# Editing a nanobody against a bacterial Immunity 26/phosphotriesterase HocA family protein

The target was a bacterial Immunity 26/phosphotriesterase HocA family protein, possibly a single domain of it.

Target sequence: MKKKQKKVVGDIVQIELADGSLCFGRVLNSPLMAFYDLNTTKTPPFEEIINQPILFKVWLMDYAVTSGHWKIIHHADLEEDLQVDVDFYKQDLISKKLFIHRGSNELPATYEQCANLECAAVWDPVHIEDRLRDHYLGLPNKWVESLRIKR

Starting nanobody, numbered sequentially rather than by an antibody scheme: EVQLVESGGGLVQPGGSLRLSCAASGRTYDLFAMAWFRQAPGQEREFVAGIVLLRGETLYADSVRGRFTNSRDNSKNTLYLQMNSLRAEDTAVYYCAASDDLDDDRIFSTSLYTYWGQGTLVTVSS

Computed backbone of the complex, before any changes:
Amino acid sequence: MKKKQKKVVGDIVQIELADGSLCFGRVLNSPLMAFYDLNTTKTPPFEEIINQPILFKVWLMDYAVTSGHWKIIHHADLEEDLQVDVDFYKQDLISKKLFIHRGSNELPATYEQCANLECAAVWDPVHIEDRLRDHYLGLPNKWVESLRIKR
Amino acid sequence: EVQLVESGGGLVQPGGSLRLSCAASGRTYDLFAMAWFRQAPGQEREFVAGIVLLRGETLYADSVRGRFTNSRDNSKNTLYLQMNSLRAEDTAVYYCAASDDLDDDRIFSTSLYTYWGQGTLVTVSS
Repeated sequence: MKKKQKKVVGDIVQIELADGSLCFGRVLNSPLMAFYDLNTTKTPPFEEIINQPILFKVWLMDYAVTSGHWKIIHHADLEEDLQVDVDFYKQDLISKKLFIHRGSNELPATYEQCANLECAAVWDPVHIEDRLRDHYLGLPNKWVESLRIKR
Repeated sequence: EVQLVESGGGLVQPGGSLRLSCAASGRTYDLFAMAWFRQAPGQEREFVAGIVLLRGETLYADSVRGRFTNSRDNSKNTLYLQMNSLRAEDTAVYYCAASDDLDDDRIFSTSLYTYWGQGTLVTVSS
């Protein structure tokens, strides 16, 4: 049974993938999580983790960390560049109209404005684990595909 | 690999309410969408309400918008359909359906959905 955890902005989490390898995330301002471009067989020092590029940032269900599923392994004050707001896109599935979600606002938007944004969706940890594994196998991820802009 | 079981159907007066439940089991994390369809005698199955699971977006047929509410209980892995202000034309067998297909363009179509429950009868009659 995994122990419940209180997550704090700046916490570093260890993510075990299905093949037993490890990836790492960083707790940002709720509900954001950042995921590092690092896949290892053993836990490196935290300095090595936080110096890696960010692969992606998404909204994440709190239970990924608070349930103890992803173990908190270290804490560091959050870097200034990780404290900035992240834009997301939304798309009405009937009309196909696009919007940018920015803070508490939703603004009409074009495809070009949304093309490089993540979808405003809240991810479950199992789907993040699948996304990370697909990334390192060089495979497309079906959850990312399901959130593509529809034209 | 996914099983769906509906419950909550019954006889109700016009203007009344019912709450349908759909218990999902198996590999439910592989699902992209779940929906309620209904079928009256001599009719084809028609879309009632749906949810796109990762987006959390709920969609409704025009005939039920404002009267029916779709919701999900993740702790019980259950989809609910709260039906208020029921009318005689709501009489049908209600089916829960689920899809592991990512084709959003067919979300209103039975062809998107791989998994189906057995159905639960709702009768609206005085």

All structures and outcomes described here were computed, and none was measured.

## D30W

The nanobody's D30, in CDR1, formed a salt bridge with target K142. With tryptophan in its place, predicted binding weakened relative to the starting design. The variant could not be placed confidently on the target, so its contacts were unknown. The charge pair was necessarily gone, but the bulk of the indole may have been the real problem.

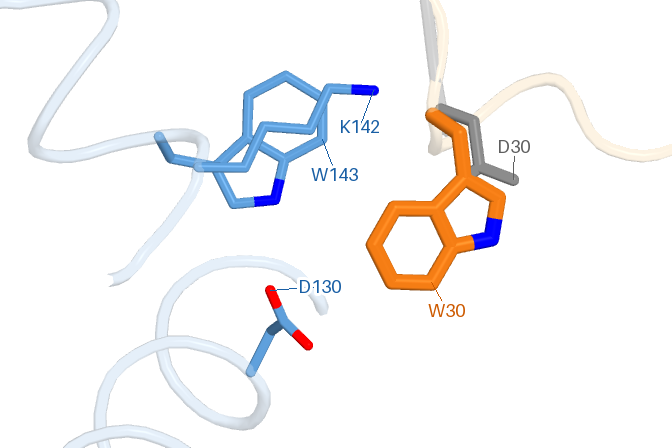
D30W near target D130, K142 and W143, with the old side chain in gray, the new one in orange and target residues in blue. These views use one predicted model apiece and draw its polar contacts as dashes; a bond that most other predictions lack is treated as absent in the text.

## L54A

Next came L54A in CDR2, where the leucine rested against target W123, W143 and L147. This edit hurt predicted binding badly, and no reliable pose emerged. Alanine's methyl group was probably too short to fill the space among those large hydrophobic side chains.

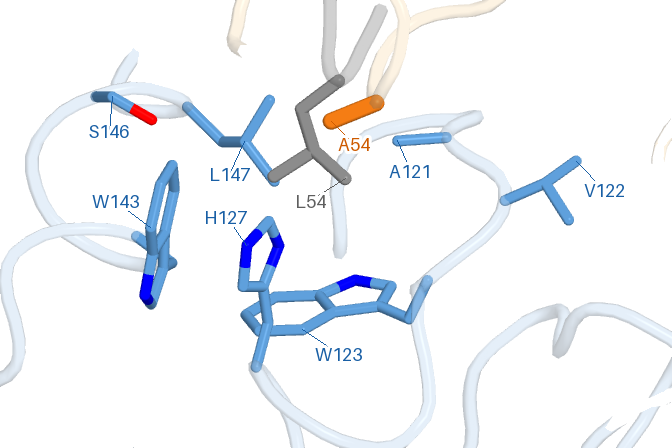
L54A, with target residues including W123, W143 and L147.

## R55M

The neighboring binder residue, R55, lay against target L93 and L147. In the presence of R55M, modelled binding appeared diminished, and the pose became uncertain. Methionine can mimic arginine's aliphatic stem but not its charged, hydrogen-bonding tip, so hydrophobic contact alone was apparently not enough here.

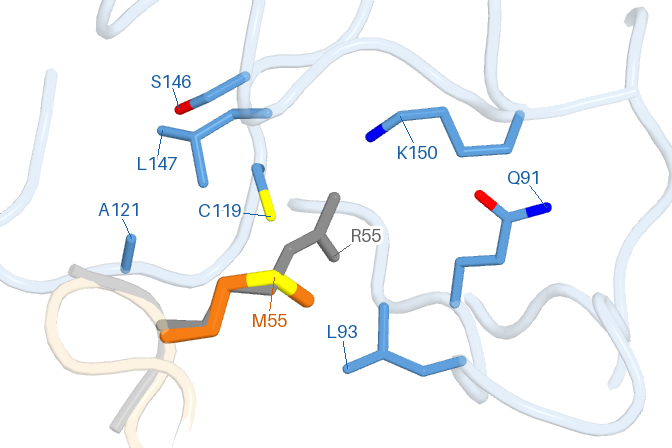
R55M, with target residues including L93, L147 and K150.

## L31R

L31, in CDR1, only grazed target W143. Relative to the starting design, L31R greatly weakened the predicted association and left no trustworthy pose. So slight a contact did not explain the loss. The leucine may have supported the loop's shape, which a long, charged side chain could have disturbed.

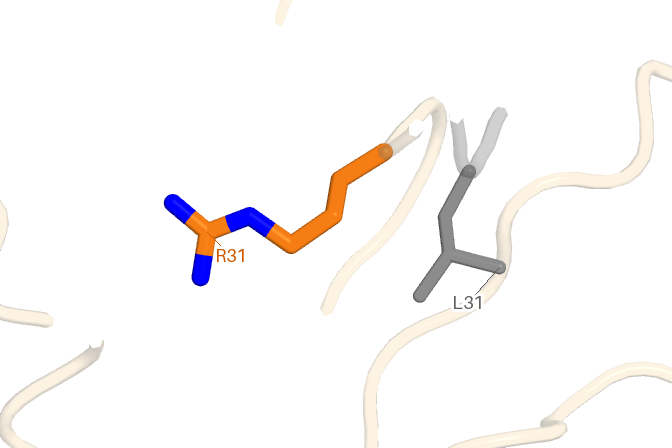
L31R, with no target residue close enough to be drawn.

## L54M

This variant put methionine in place of the binder leucine that sat against target W123, W143 and L147. With L54M applied, the interaction was expected to strengthen, and the variant became the best design so far.

M54 kept those contacts and added a backbone-to-backbone hydrogen bond with target V122. Its flexible, unbranched side chain probably filled the hydrophobic site while letting the CDR2 main chain settle against the target. Together with the alanine result, this suggested a need for both size and adaptability.

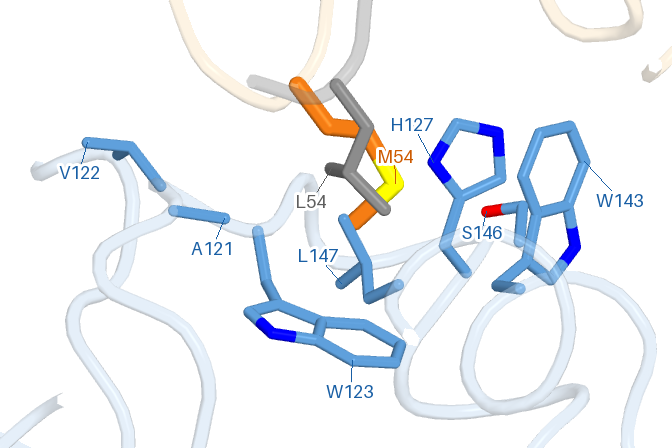
L54M, with target residues including V122, W123, W143 and L147.

## V52Y, L59F and F108Y

These edits came together on the M54 design. In CDR2, V52 packed against target L93, and L59 brushed L93 and I94. In CDR3, F108 leaned on target I94. The combination did severe harm to predicted binding, and the model found no convincing placement.

Each edit added bulk around the same target loop, so crowding was a plausible cause, though no single edit could be blamed.

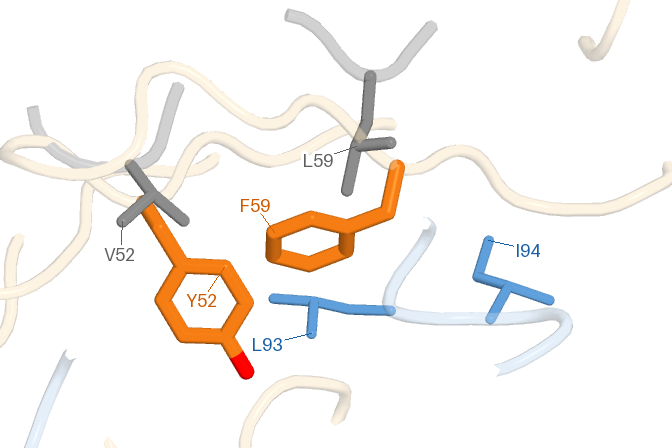
V52Y and L59F beside target L93 and I94.

## Y29S, F32Y and D104S

In the M54 design, CDR1's Y29 made a backbone hydrogen bond to target H127, and F32 contacted target K142, W143 and S146. D104, in CDR3, formed a salt bridge with target K150. With all three edits present, computed binding appeared enhanced, and this became the best design so far.

S29 kept the H127 bond, as a main-chain interaction can, and Y32 lay against S146. S104 only skimmed target L93 and K150. The K150 salt bridge was gone, as was the one between binder D30 and target K142, so neither seemed essential. The contacts did not account for the gain, and no edit could be credited alone.

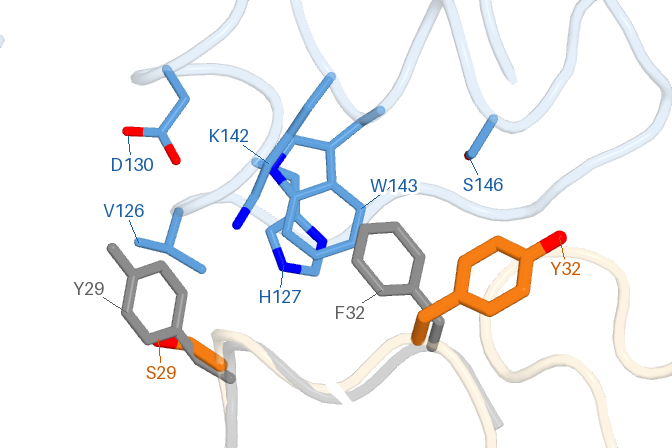
F32Y and Y29S, with target residues including H127, K142, W143 and S146.

## V52T

Binder V52 still rested on target L93. Relative to the best design so far, which now carried S29, Y32, M54 and S104, V52T weakened the predicted association.

T52 hardly reached L93, and binder R55 also left that leucine, packing against target C119. Threonine is about valine's size but exchanges a methyl for a hydroxyl, likely a poor partner for a leucine side chain.

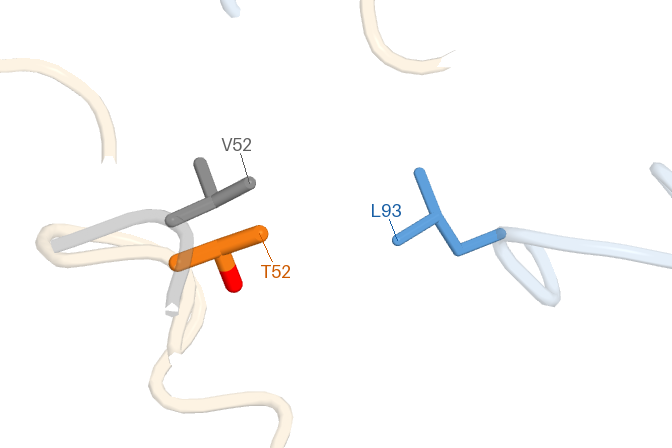
V52T beside target L93.

## S104R

The binder's S104 made only glancing contact with target L93 and K150. When it became arginine, binding was predicted to weaken.

Yet R104 packed against K150 and hydrogen-bonded to the backbone of target R148, while binder R55 gained a bond to the backbone of target Q91. The added contacts did not explain the decline. A large cationic side chain beside K150 may have cost more than they returned.

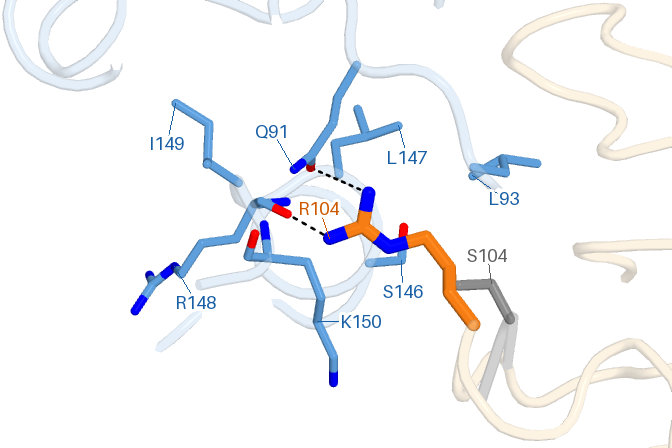
S104R, with target residues including L93, R148 and K150.

## S104N

Asparagine was then tried in place of the same serine, with its light touch on target L93 and K150. This edit hurt modelled binding.

N104 packed against L93, and the nanobody's framework K76 picked up target M61. Again the contacts offered no clear reason. Since both a neutral and a charged replacement lost ground, the position may simply have suited a small side chain.

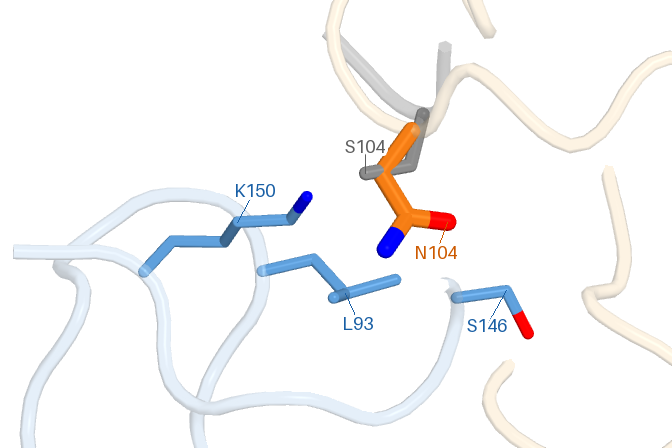
S104N near target L93, S146 and K150.

## E57Q

E57, in CDR2, lay against target L93 with its carboxylate close to target D92. In the presence of E57Q, predicted binding appeared stronger, and the variant became the best design so far.

Q57 hydrogen-bonded to the backbone of L93. Binder R55 gained packing on target C119 and a bond to the backbone of target R148. Target K96 acquired a hydrogen bond from binder S104 and lost its salt bridge with binder D105. The amide probably helped by removing repulsion from D92 and supplying a hydrogen-bond donor, with almost no change in size.

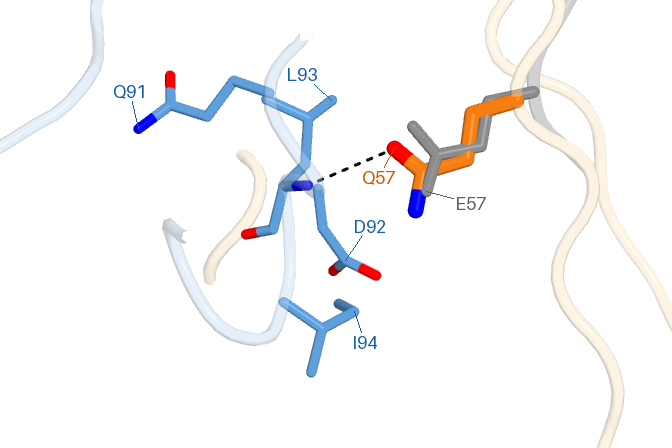
E57Q beside target Q91, D92, L93 and I94.

## L102F, F108P and L112Y

These CDR3 edits were made on the Q57 design. L102 brushed target S146, F108 packed against target I94, and L112 had no persistent target contact. Relative to the best design so far, the combination left the predicted association about the same, and it was not kept.

F102 spread across target K142, W143 and S146, while neither P108 nor Y112 held a contact. Elsewhere, binder Q57 gained contacts with target Q91 and L93, and binder D105 recovered its salt bridge to K96. However, binder Y32 lost W143, and binder R55 lost L93 and the R148 backbone. Gains and losses may have cancelled.

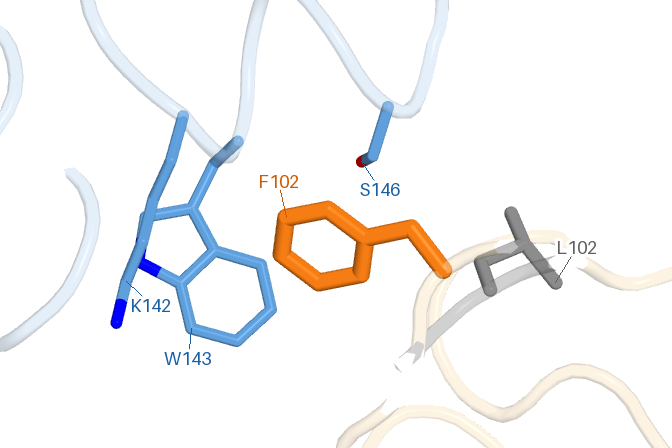
L102F beside target K142, W143 and S146.

## D100T

D100, in CDR3, had no lasting contact with the target. With D100T applied, binding was expected to stay essentially unchanged, and the edit was not carried forward. T100 did not engage the target either, although binder Q57 gained packing against target L93. The position probably lay outside the working interface.

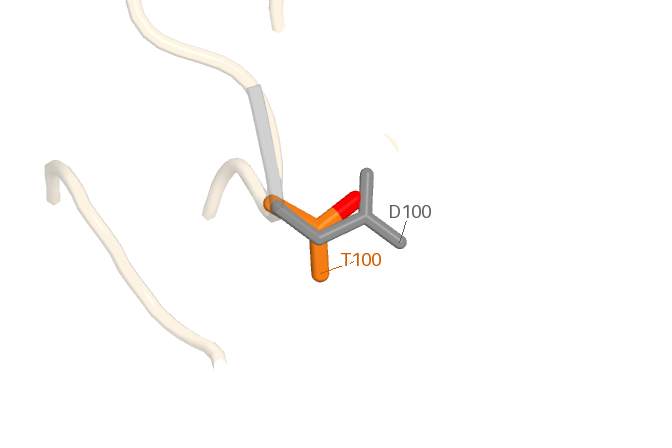
D100T, with no target residue close enough to be drawn.

## S29N

Back in CDR1, S29 made its backbone hydrogen bond to target H127. Changing it to asparagine made little difference to predicted binding, so serine stayed. N29 kept that bond and added packing against target V126. Tyrosine, serine and asparagine had all supported the bond, suggesting that the main chain mattered most here.

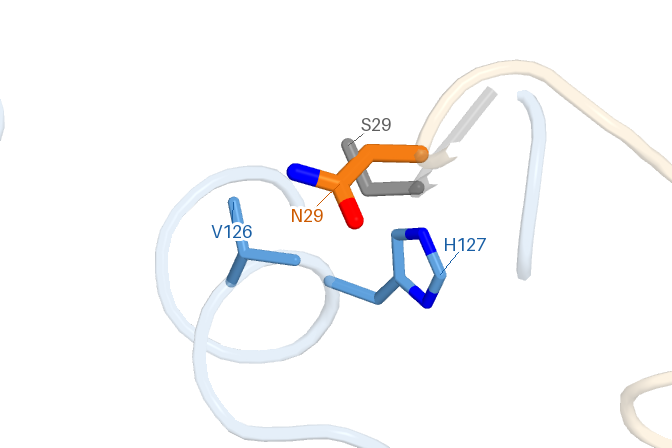
S29N beside target V126 and H127.

## D30Q

By this stage, binder D30 only grazed target K142 and W143. In the presence of D30Q, computed binding appeared unaffected, and the edit was not retained. Q30 just brushed W143. The negative charge seemed dispensable in this background, which fitted the idea that tryptophan's bulk had caused the earlier loss.

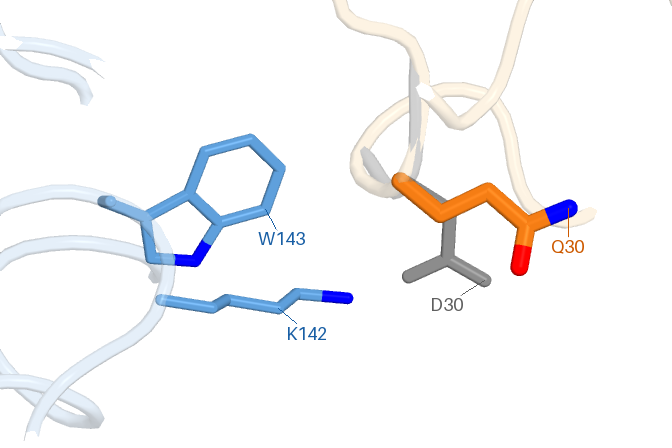
D30Q near target K142 and W143.

## The final design

The best design overall carried Y29S, F32Y, L54M, E57Q and D104S. It was predicted to bind far better than the starting nanobody, with moderate confidence in the modelled interface.

Final sequence: EVQLVESGGGLVQPGGSLRLSCAASGRTSDLYAMAWFRQAPGQEREFVAGIVLMRGQTLYADSVRGRFTNSRDNSKNTLYLQMNSLRAEDTAVYYCAASDDLDSDRIFSTSLYTYWGQGTLVTVSS

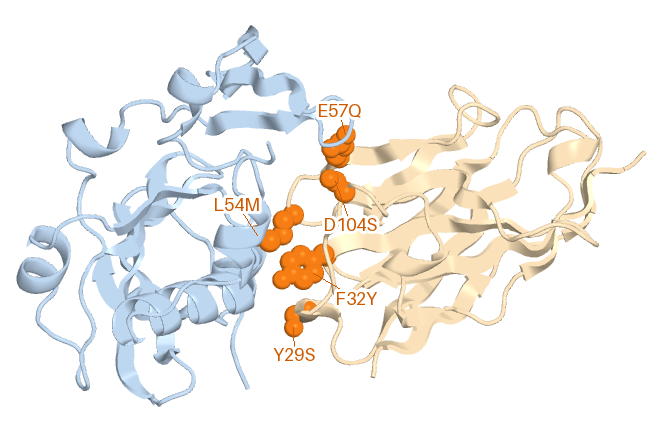
The final complex, with the target in pale blue, the binder in pale orange and side chains that differ from the start as orange spheres.

## What the predictions favor against this target

CDR2 carried much of the modelled interface. At binder position 54, the predictions favored a long, flexible hydrophobe against target W123, W143 and L147, with its backbone bonded to V122. They favored a compact nonpolar residue at 52 against target L93, and a neutral amide at 57 near target D92. Arginine suited 55, where it packed against target L93, C119 and L147 and bonded to the backbones of S146 and R148.

Around that core, binder position 29 supplied a backbone bond to target H127, and a small serine at 104 bonded to target K96. Aromatics at binder positions 32 and 108 covered target W143 and S146, and I94, respectively, although their individual value was never isolated. Framework N74 also touched target M61.

The predictions argued against shrinking position 54, making 52 polar, putting methionine at 55 or placing an acid near target D92. They also disfavored tryptophan at 30, arginine at 31, arginine or asparagine at 104, and several bulkier aromatics at once around target L93 and I94. Extra contacts and salt bridges were not, by themselves, reliable signs of better predicted binding.